# A nanobody against the molybdopterin synthase sulfur carrier subunit

## The starting complex

Starting nanobody: EVQLVESGGGLVQAGGSLRLFCAASGFTSDDYPAAWLRQAPGKRREWVALILSNGSTLYADSVKDRFTISRDNAKNTVSLQMNSLKPEDTAIYFCARQDDNGNPLWGQGTQVTVSS

Target, the molybdopterin synthase sulfur carrier subunit from Thermocladium: MRIKVWFLATLFNLAGDLWINMAVPDGATINDLLQAISNIKPAVIHAVMDGERLKRDYIITVNGRDIAFLSGSMTVLREGDEVAIFPSLILS

Structure prediction before any mutation:
């Protein structure tokens, strides 16, 4: 199945692309997508991940919904889903 | 042939408002995602706003609550309403969409200048 991935804010410059199309197996999760991205954009994954976990100052949305309000990294993707990855740090 | 044309730029005083338009021709897709980016003098092009296929919107922190992206599928246009403008918003503004091959498609840009 095909997933559109957007690299927003500071990730746009790091990735060198505003978006990419990814082919992933049917039933793939966000975790599977992140692993697939690491094969082509490892610098992006190194910036947003702390080991196997997304860093707290980064957000992933699926069709505009933060995965924190879904199943997190185990959120299942569907054909044509639009995934956005970006930093969002509320002022400290 | 697909073309993007931005319009609506100009000179505005700080605190003012401006509405940008991005017209696409040659597209038949109703719900393509679209983005606005900007490039200030001496800086890299930076993302400003994104509207997704389902109409959900995302904004850069620097413009959140001041800018609103919207899409009119009947007119095949995307617009950016910019309120509470600051001199830091001075830039060339570009709209972007994906062509059929997945490559980015950009307009020529429209200049926005915000005077203090």
């Amino acid at each position: 199945m095909r997933i559109k991935v957007w690299f927003l804010a500071t990730l746009f410059n790091l990735a060198g692309d505003l978006w990419i199309n990814m082919a992933v197996p049917d039933g793939a999760t966000i975790n599977d997508l992140l692993q697939a991205i690491s094969n082509i954009k490892p610098a992006v994954i190194h910036a947003v991940m702390d080991g196997e976990r997304l860093k707290r100052d980064y957000i992933i949305t699926v069709n505009g919904r933060d995965i924190a309000f879904l199943s997190g990294s185990m959120t299942v993707l569907r054909e044509g889903d639009e995934v956005a990855i970006f930093p969002s740090l509320i002022l400290s | 042939e697909v073309q993007l044309v931005e319009s609506g730029g100009g000179l505005v005083q700080a605190g003012g408002s401006l509405r940008l338009f991005c017209a696409a021709s040659g597209f038949t897709s109703d719900d393509y995602p679209a983005a606005w980016l900007r490039q200030a003098p001496g800086k890299r092009r930076e993302w400003v706003a994104l509207i997704l296929s389902n109409g959900s919107t995302l904004y850069a922190d620097s413009v959140k609550d001041r800018f609103t992206i919207s899409r009119d599928n009947a007119k095949n246009t995307v617009s950016l309403q910019m309120n509470s403008l600051k001199p830091e918003d001075t830039a060339i503004y570009f709209c972007a969409r994906q062509d059929d091959n997945g490559n980015p498609l950009w307009g020529q840009g429209t200049q926005v200048t915000v005077s203090s």

The structures and binding outcomes here are all predictions, with no measured affinity behind them. Numbering runs sequentially along each chain, not by an antibody scheme.

The nanobody lies across the target's strands. Its Pro33 (CDR1) rests on target Trp6. In CDR2, Leu50 covers target Trp6 and Leu8, Leu52 meets Asn63 and Glu82, and Leu58 meets Phe86. Binder Ser53 hydrogen-bonds to target Glu82, and binder Asn54 and Ser56 to the backbone of target Asn63. In CDR3, Gln98 and Pro104 lie against target Trp19, with Gln98 hydrogen-bonding to it and to Lys4. Framework residues Leu37, Arg44 and Trp47 reach target Leu8, Ala9, Phe12 and Asn13.

Each variant is compared with the parent sequence, the best design up to that point. Mutations are always in the nanobody.

## CDR2 and the target's strands

S53K/Q98M is predicted to bind more weakly. Lys53 keeps the backbone hydrogen bond to target Glu82 but loses the one serine's side chain makes. Met98 lies against target Lys4 and Trp19 without glutamine's hydrogen bonds, and binder Pro33 gains contact with Glu82. Either polar loss could be responsible.

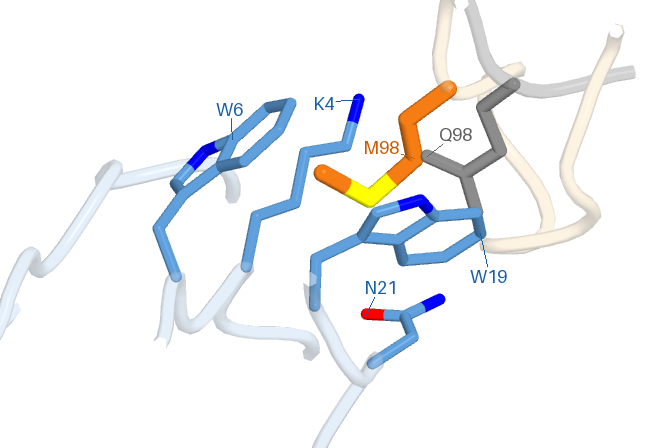
Q98M with target Lys4, Trp6, Trp19 and Asn21, showing the old side chain in gray, the new one in orange and target residues in blue. Each close-up shows one of several predicted models, with close polar atoms joined by dashes; the text goes by what most predictions agree on, which may be fewer bonds.

L50G is expected to reduce affinity sharply. The complex can no longer be modelled reliably. Leucine covers target Trp6 and Leu8, and glycine has no side chain to do so, which probably leaves a hole in the hydrophobic center of the interface.

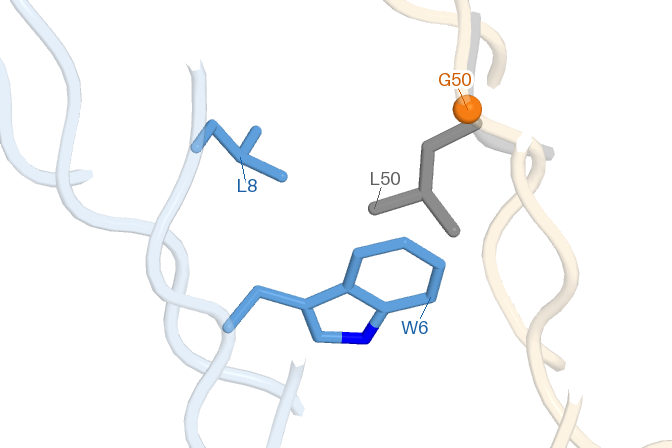
L50G with target Trp6 and Leu8.

With S53N, the nanobody is predicted to bind much more weakly. Its placement becomes uncertain. Asparagine can donate hydrogen bonds, but its amide reaches farther than serine's hydroxyl, so the link to target Glu82 may depend on geometry as well as polarity.

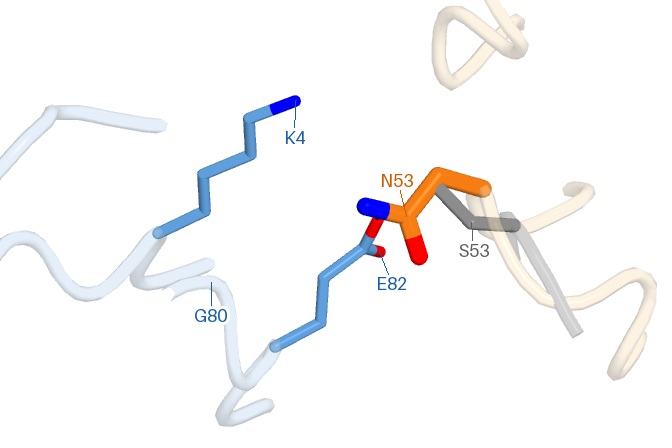
S53N with target Lys4, Gly80 and Glu82.

## CDR1 and the CDR2 turn

P33Y/N54D is expected to reduce affinity greatly. No dependable binding arrangement emerges. Tyrosine is far bulkier than the proline resting on target Trp6, while aspartate lacks the amide donor that Asn54 can offer the backbone of target Asn63. The two effects cannot be separated here.

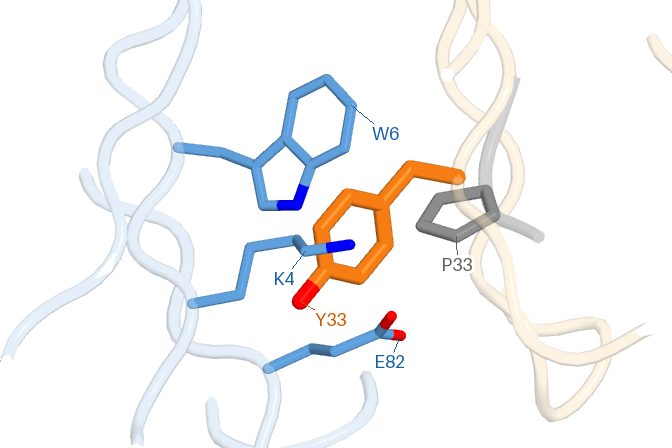
P33Y with target Lys4, Trp6 and Glu82, the variant overlaid on the parent's pose.

Much weaker binding is predicted for P33L/Q98L. It also fails to settle on the target. Leucine replaces the compact proline ring beside target Trp6 and, at position 98, removes the amide that hydrogen-bonds to target Lys4 and Trp19. Either could be enough.

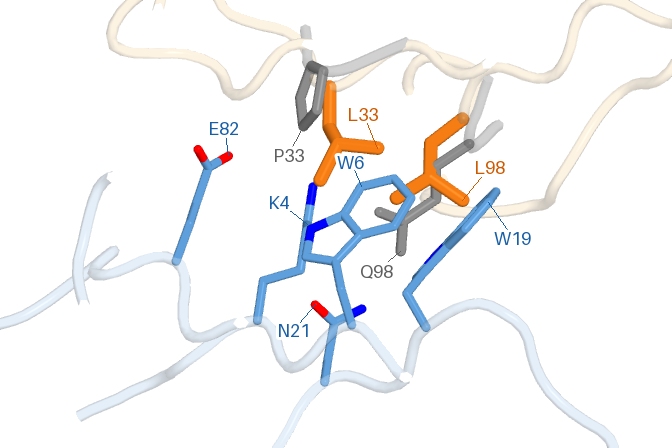
P33L/Q98L with target Lys4, Trp6, Trp19, Asn21 and Glu82, the variant overlaid on the parent's pose.

S53F is predicted to bind far more weakly. Without a trustworthy model of the complex, the reason is inferred: a large nonpolar ring cannot replace the hydroxyl's bond to target Glu82 and may crowd the carboxylate.

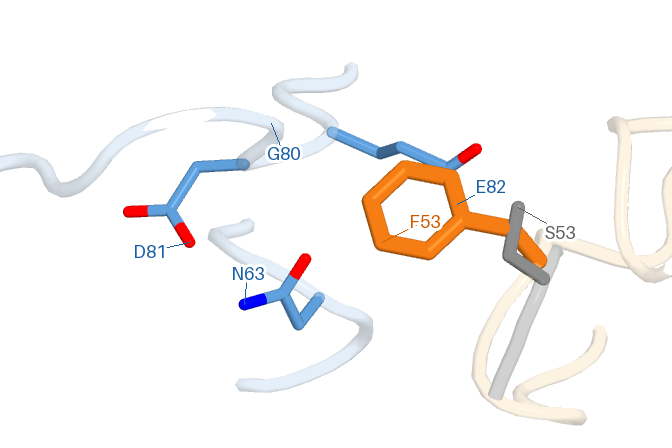
S53F with target Asn63, Gly80, Asp81 and Glu82, the variant overlaid on the parent's pose.

For S53E/N54D, a large reduction in affinity is expected. The binding mode is unresolved. Residues that hydrogen-bond to target Glu82 and Asn63 both become acids, and repulsion from Glu82 is a plausible cause.

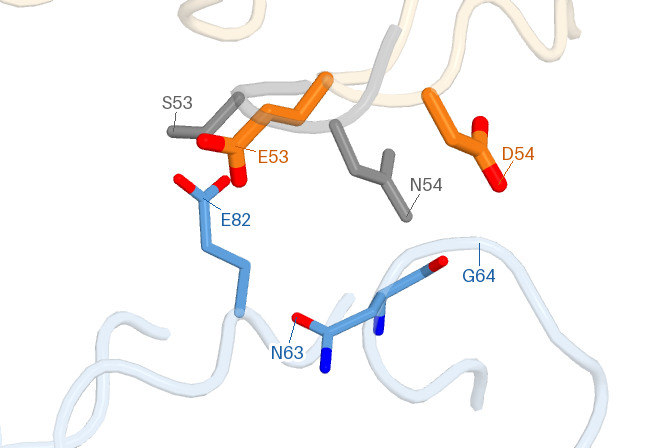
S53E/N54D with target Asn63, Gly64 and Glu82.

P33L alone is expected to reduce affinity severely. It too has no reliable placement, so this mutation could account for the P33L/Q98L result. Leucine is hydrophobic like proline, which suggests that the site beside target Trp6 needs proline's compact shape or its restraint on the CDR1 backbone.

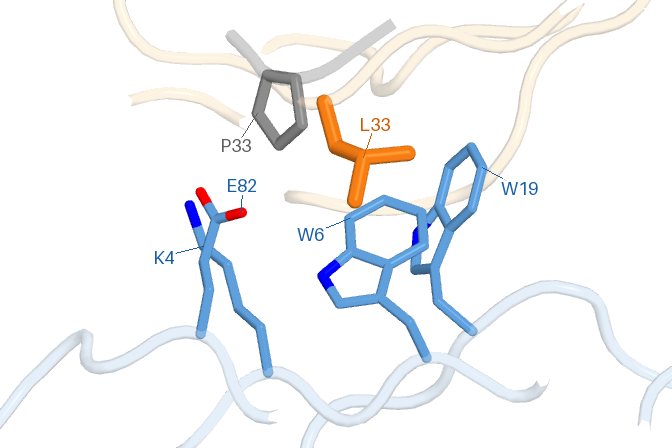
P33L with target Lys4, Trp6, Trp19 and Glu82.

## Along CDR2

L52I/N103M is predicted to bind more weakly. Ile52 keeps leucine's contact with target Asn63 but loses Glu82, and binder Ser56 loses its hydrogen bond to Asn63. Position 103 only grazes target Trp19 before and after. The visible losses lie in CDR2, perhaps because isoleucine branches closer to the backbone, but neither mutation is isolated.

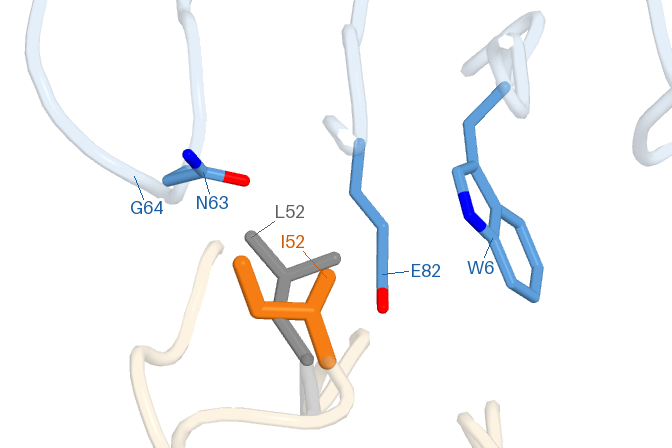
L52I with target Trp6, Asn63, Gly64 and Glu82.

S53T/L58Y is predicted to bind more tightly. Threonine retains a hydroxyl and serine's hydrogen bonding to target Glu82. Where Leu58 meets only target Phe86, Tyr58 also covers Leu8 and Ala84 and hydrogen-bonds to Thr61. Binder Leu37 and Trp47 gain contact with target Leu18, while binder Ser56 loses its bond to Asn63. Tyrosine's wider reach is the likelier source of the gain, though the mutations arrive together. Both enter the parent sequence.

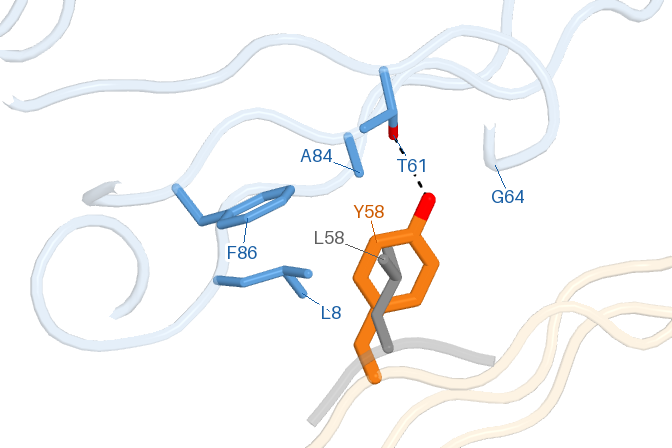
L58Y with target Leu8, Thr61, Gly64, Ala84 and Phe86.

T53E/N54G is expected to reduce affinity substantially. The nanobody's position is again uncertain. Glutamate would bring a like charge to target Glu82, and glycine removes the side chain that bonds to the backbone of target Asn63. Both may contribute.

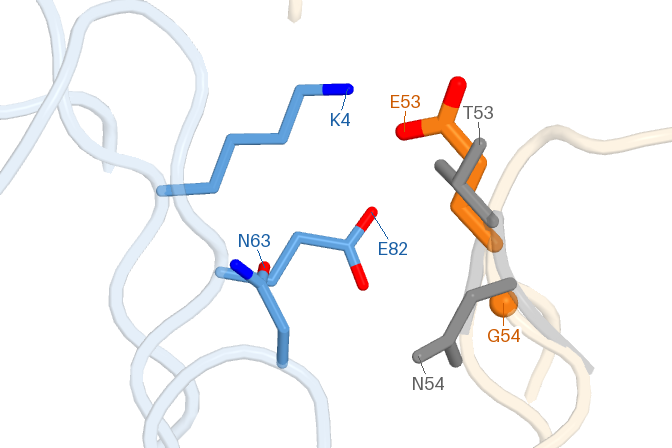
T53E/N54G with target Lys4, Asn63 and Glu82.

The L52F variant is predicted to bind much more weakly. It yields no credible complex. Leucine fits against target Asn63 and Glu82, where a rigid ring may lack room. Taken with the isoleucine variant, this suggests a site sensitive to side-chain shape.

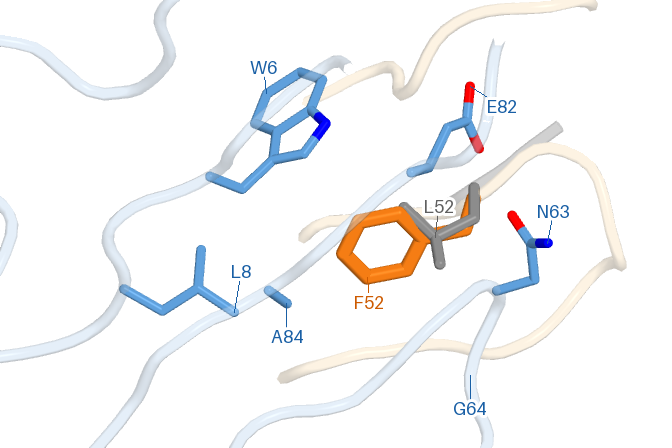
L52F with target Trp6, Leu8, Asn63, Gly64, Glu82 and Ala84, the variant overlaid on the parent's pose.

## CDR3 and the edge of CDR2

Q98L alone is expected to reduce affinity by a wide margin. In this parent's model, Gln98 simply lies against target Trp19, and leucine keeps that contact while adding Trp6. The contacts therefore do not explain the loss, although a nonpolar group may be poorly suited to the neighborhood of target Lys4.

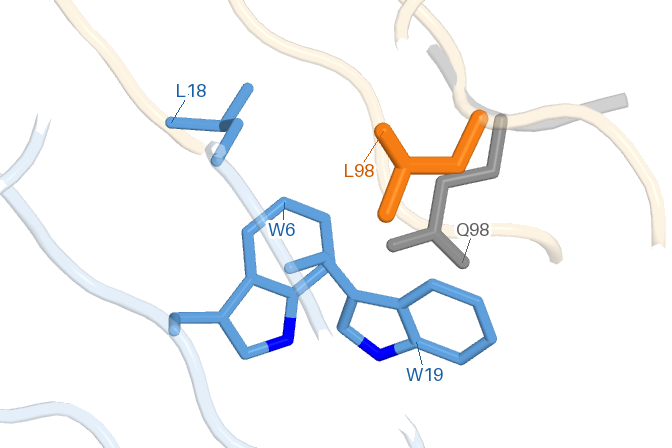
Q98L with target Trp6, Leu18 and Trp19, the parent overlaid on the variant's pose.

S56A/P104K is expected to enhance affinity. Lys104 keeps proline's contact with target Trp19, hydrogen-bonds to that residue's backbone and forms a salt bridge with target Asp17. Lysine's hydrocarbon stem can lie along the ring while its charged tip reaches the acid. Position 56 only brushes target Asn63 and Gly64 either way. Elsewhere, binder Pro33 reaches target Lys4, Leu52 reaches Trp6, and Gln98 regains its hydrogen bond to Trp19. The contacts point toward lysine without isolating it, and both mutations are carried forward.

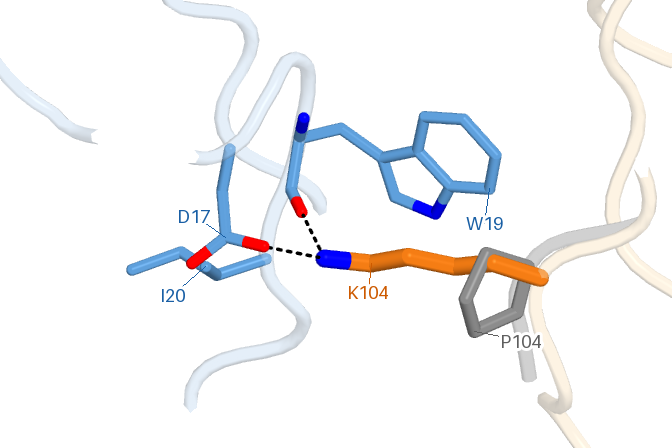
P104K with target Asp17, Trp19 and Ile20.

With Q98D, the nanobody is predicted to bind more tightly. Gln98 in the current parent hydrogen-bonds to target Lys4, Trp19 and Asn21. Aspartate gives up Asn21, keeps the hydrogen bond and contact with Trp19, and forms a salt bridge with Lys4. Charge pairing appears to outweigh the lost bond, consistent with the poorer showing of the methionine and leucine variants. Asp98 joins the parent sequence.

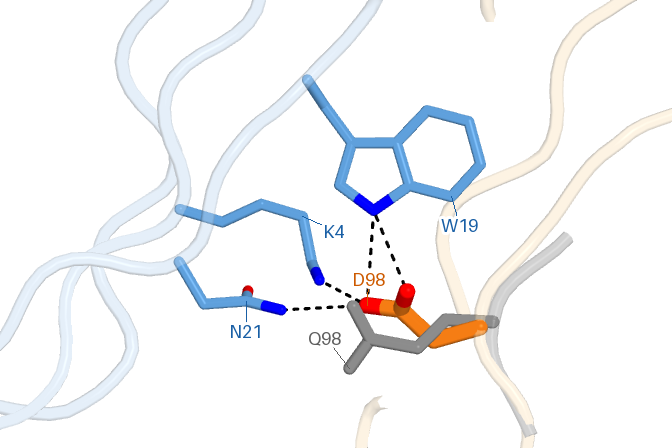
Q98D with target Lys4, Trp19 and Asn21.

A56S/L105H is expected to leave affinity about unchanged. Serine, like alanine, only skims target Asn63 and Gly64, and His105 gives up leucine's marginal contact with target Trp19. Both positions seem peripheral, and the parent sequence stays as it is.

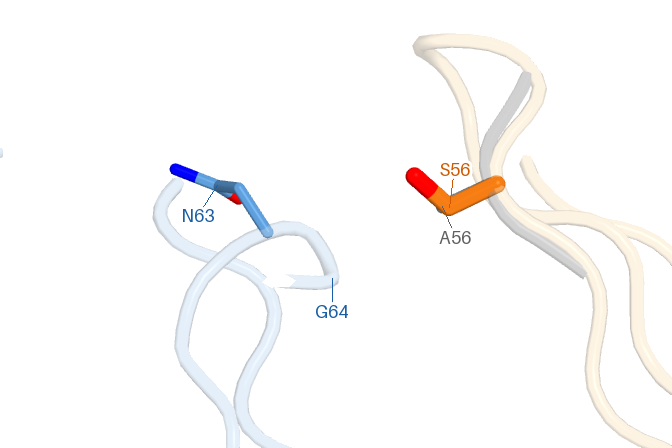
A56S with target Asn63 and Gly64.

Y58M is predicted to bind more weakly. Methionine still meets target Leu8 and Ala84, but loses Phe86 along with tyrosine's hydrogen bonds to Thr61 and, in this parent, the backbone of Gly64. Binder Arg44 regains contact with target Asn13, without making up the difference. This single mutation suggests that tyrosine's ring and hydroxyl supply more than a flexible hydrophobic chain can. Tyr58 stays.

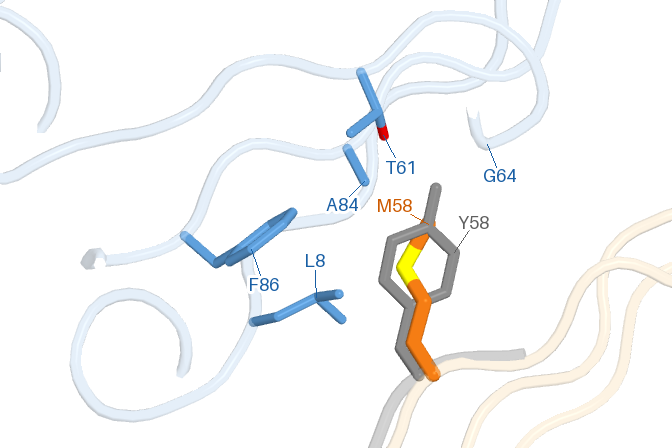
Y58M with target Leu8, Thr61, Gly64, Ala84 and Phe86.

## The resulting interface

The best design carries S53T/S56A/L58Y/Q98D/P104K. It is predicted to bind far more tightly than the starting nanobody, and its interface is modelled with confidence.

Final nanobody: EVQLVESGGGLVQAGGSLRLFCAASGFTSDDYPAAWLRQAPGKRREWVALILTNGATYYADSVKDRFTISRDNAKNTVSLQMNSLKPEDTAIYFCARDDDNGNKLWGQGTQVTVSS

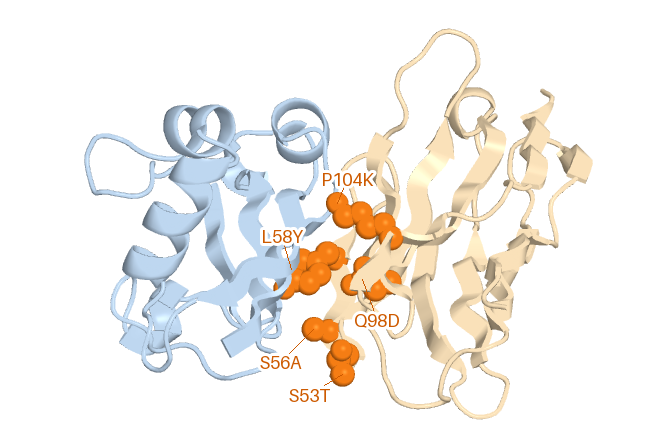
The final complex, with the target in pale blue, the nanobody in pale orange and side chains that differ from the start as orange spheres.

## What this target wants

The predictions favor a closely fitted hydrophobic center. Binder Pro33 and Leu50 cover the patch formed by target Trp6 and Leu8, and binder Leu52 fits beside target Asn63 and Glu82. Tyrosine at binder position 58 extends the cover to target Ala84 and Phe86 while bonding to Thr61 and Gly64. Framework Leu37, Trp47 and Trp106 add contacts around target Phe12, Leu18 and Trp19, though no variant tests them.

Around that center, the predictions favor matched polar groups. Binder position 53 suits a small hydroxyl, serine or threonine, facing target Glu82. Binder Asn54 bonds to the backbone of target Asn63, but is only ever mutated alongside another residue. In CDR3, Asp98 pairs with target Lys4 and Lys104 with target Asp17, both lying against Trp19. Binder positions 56 and 105 appear more tolerant.

The predictions argue against enlarging Pro33, stripping away Leu50, putting a ring at 52, losing the hydroxyl at 53, exchanging Tyr58 for methionine, or making position 98 hydrophobic.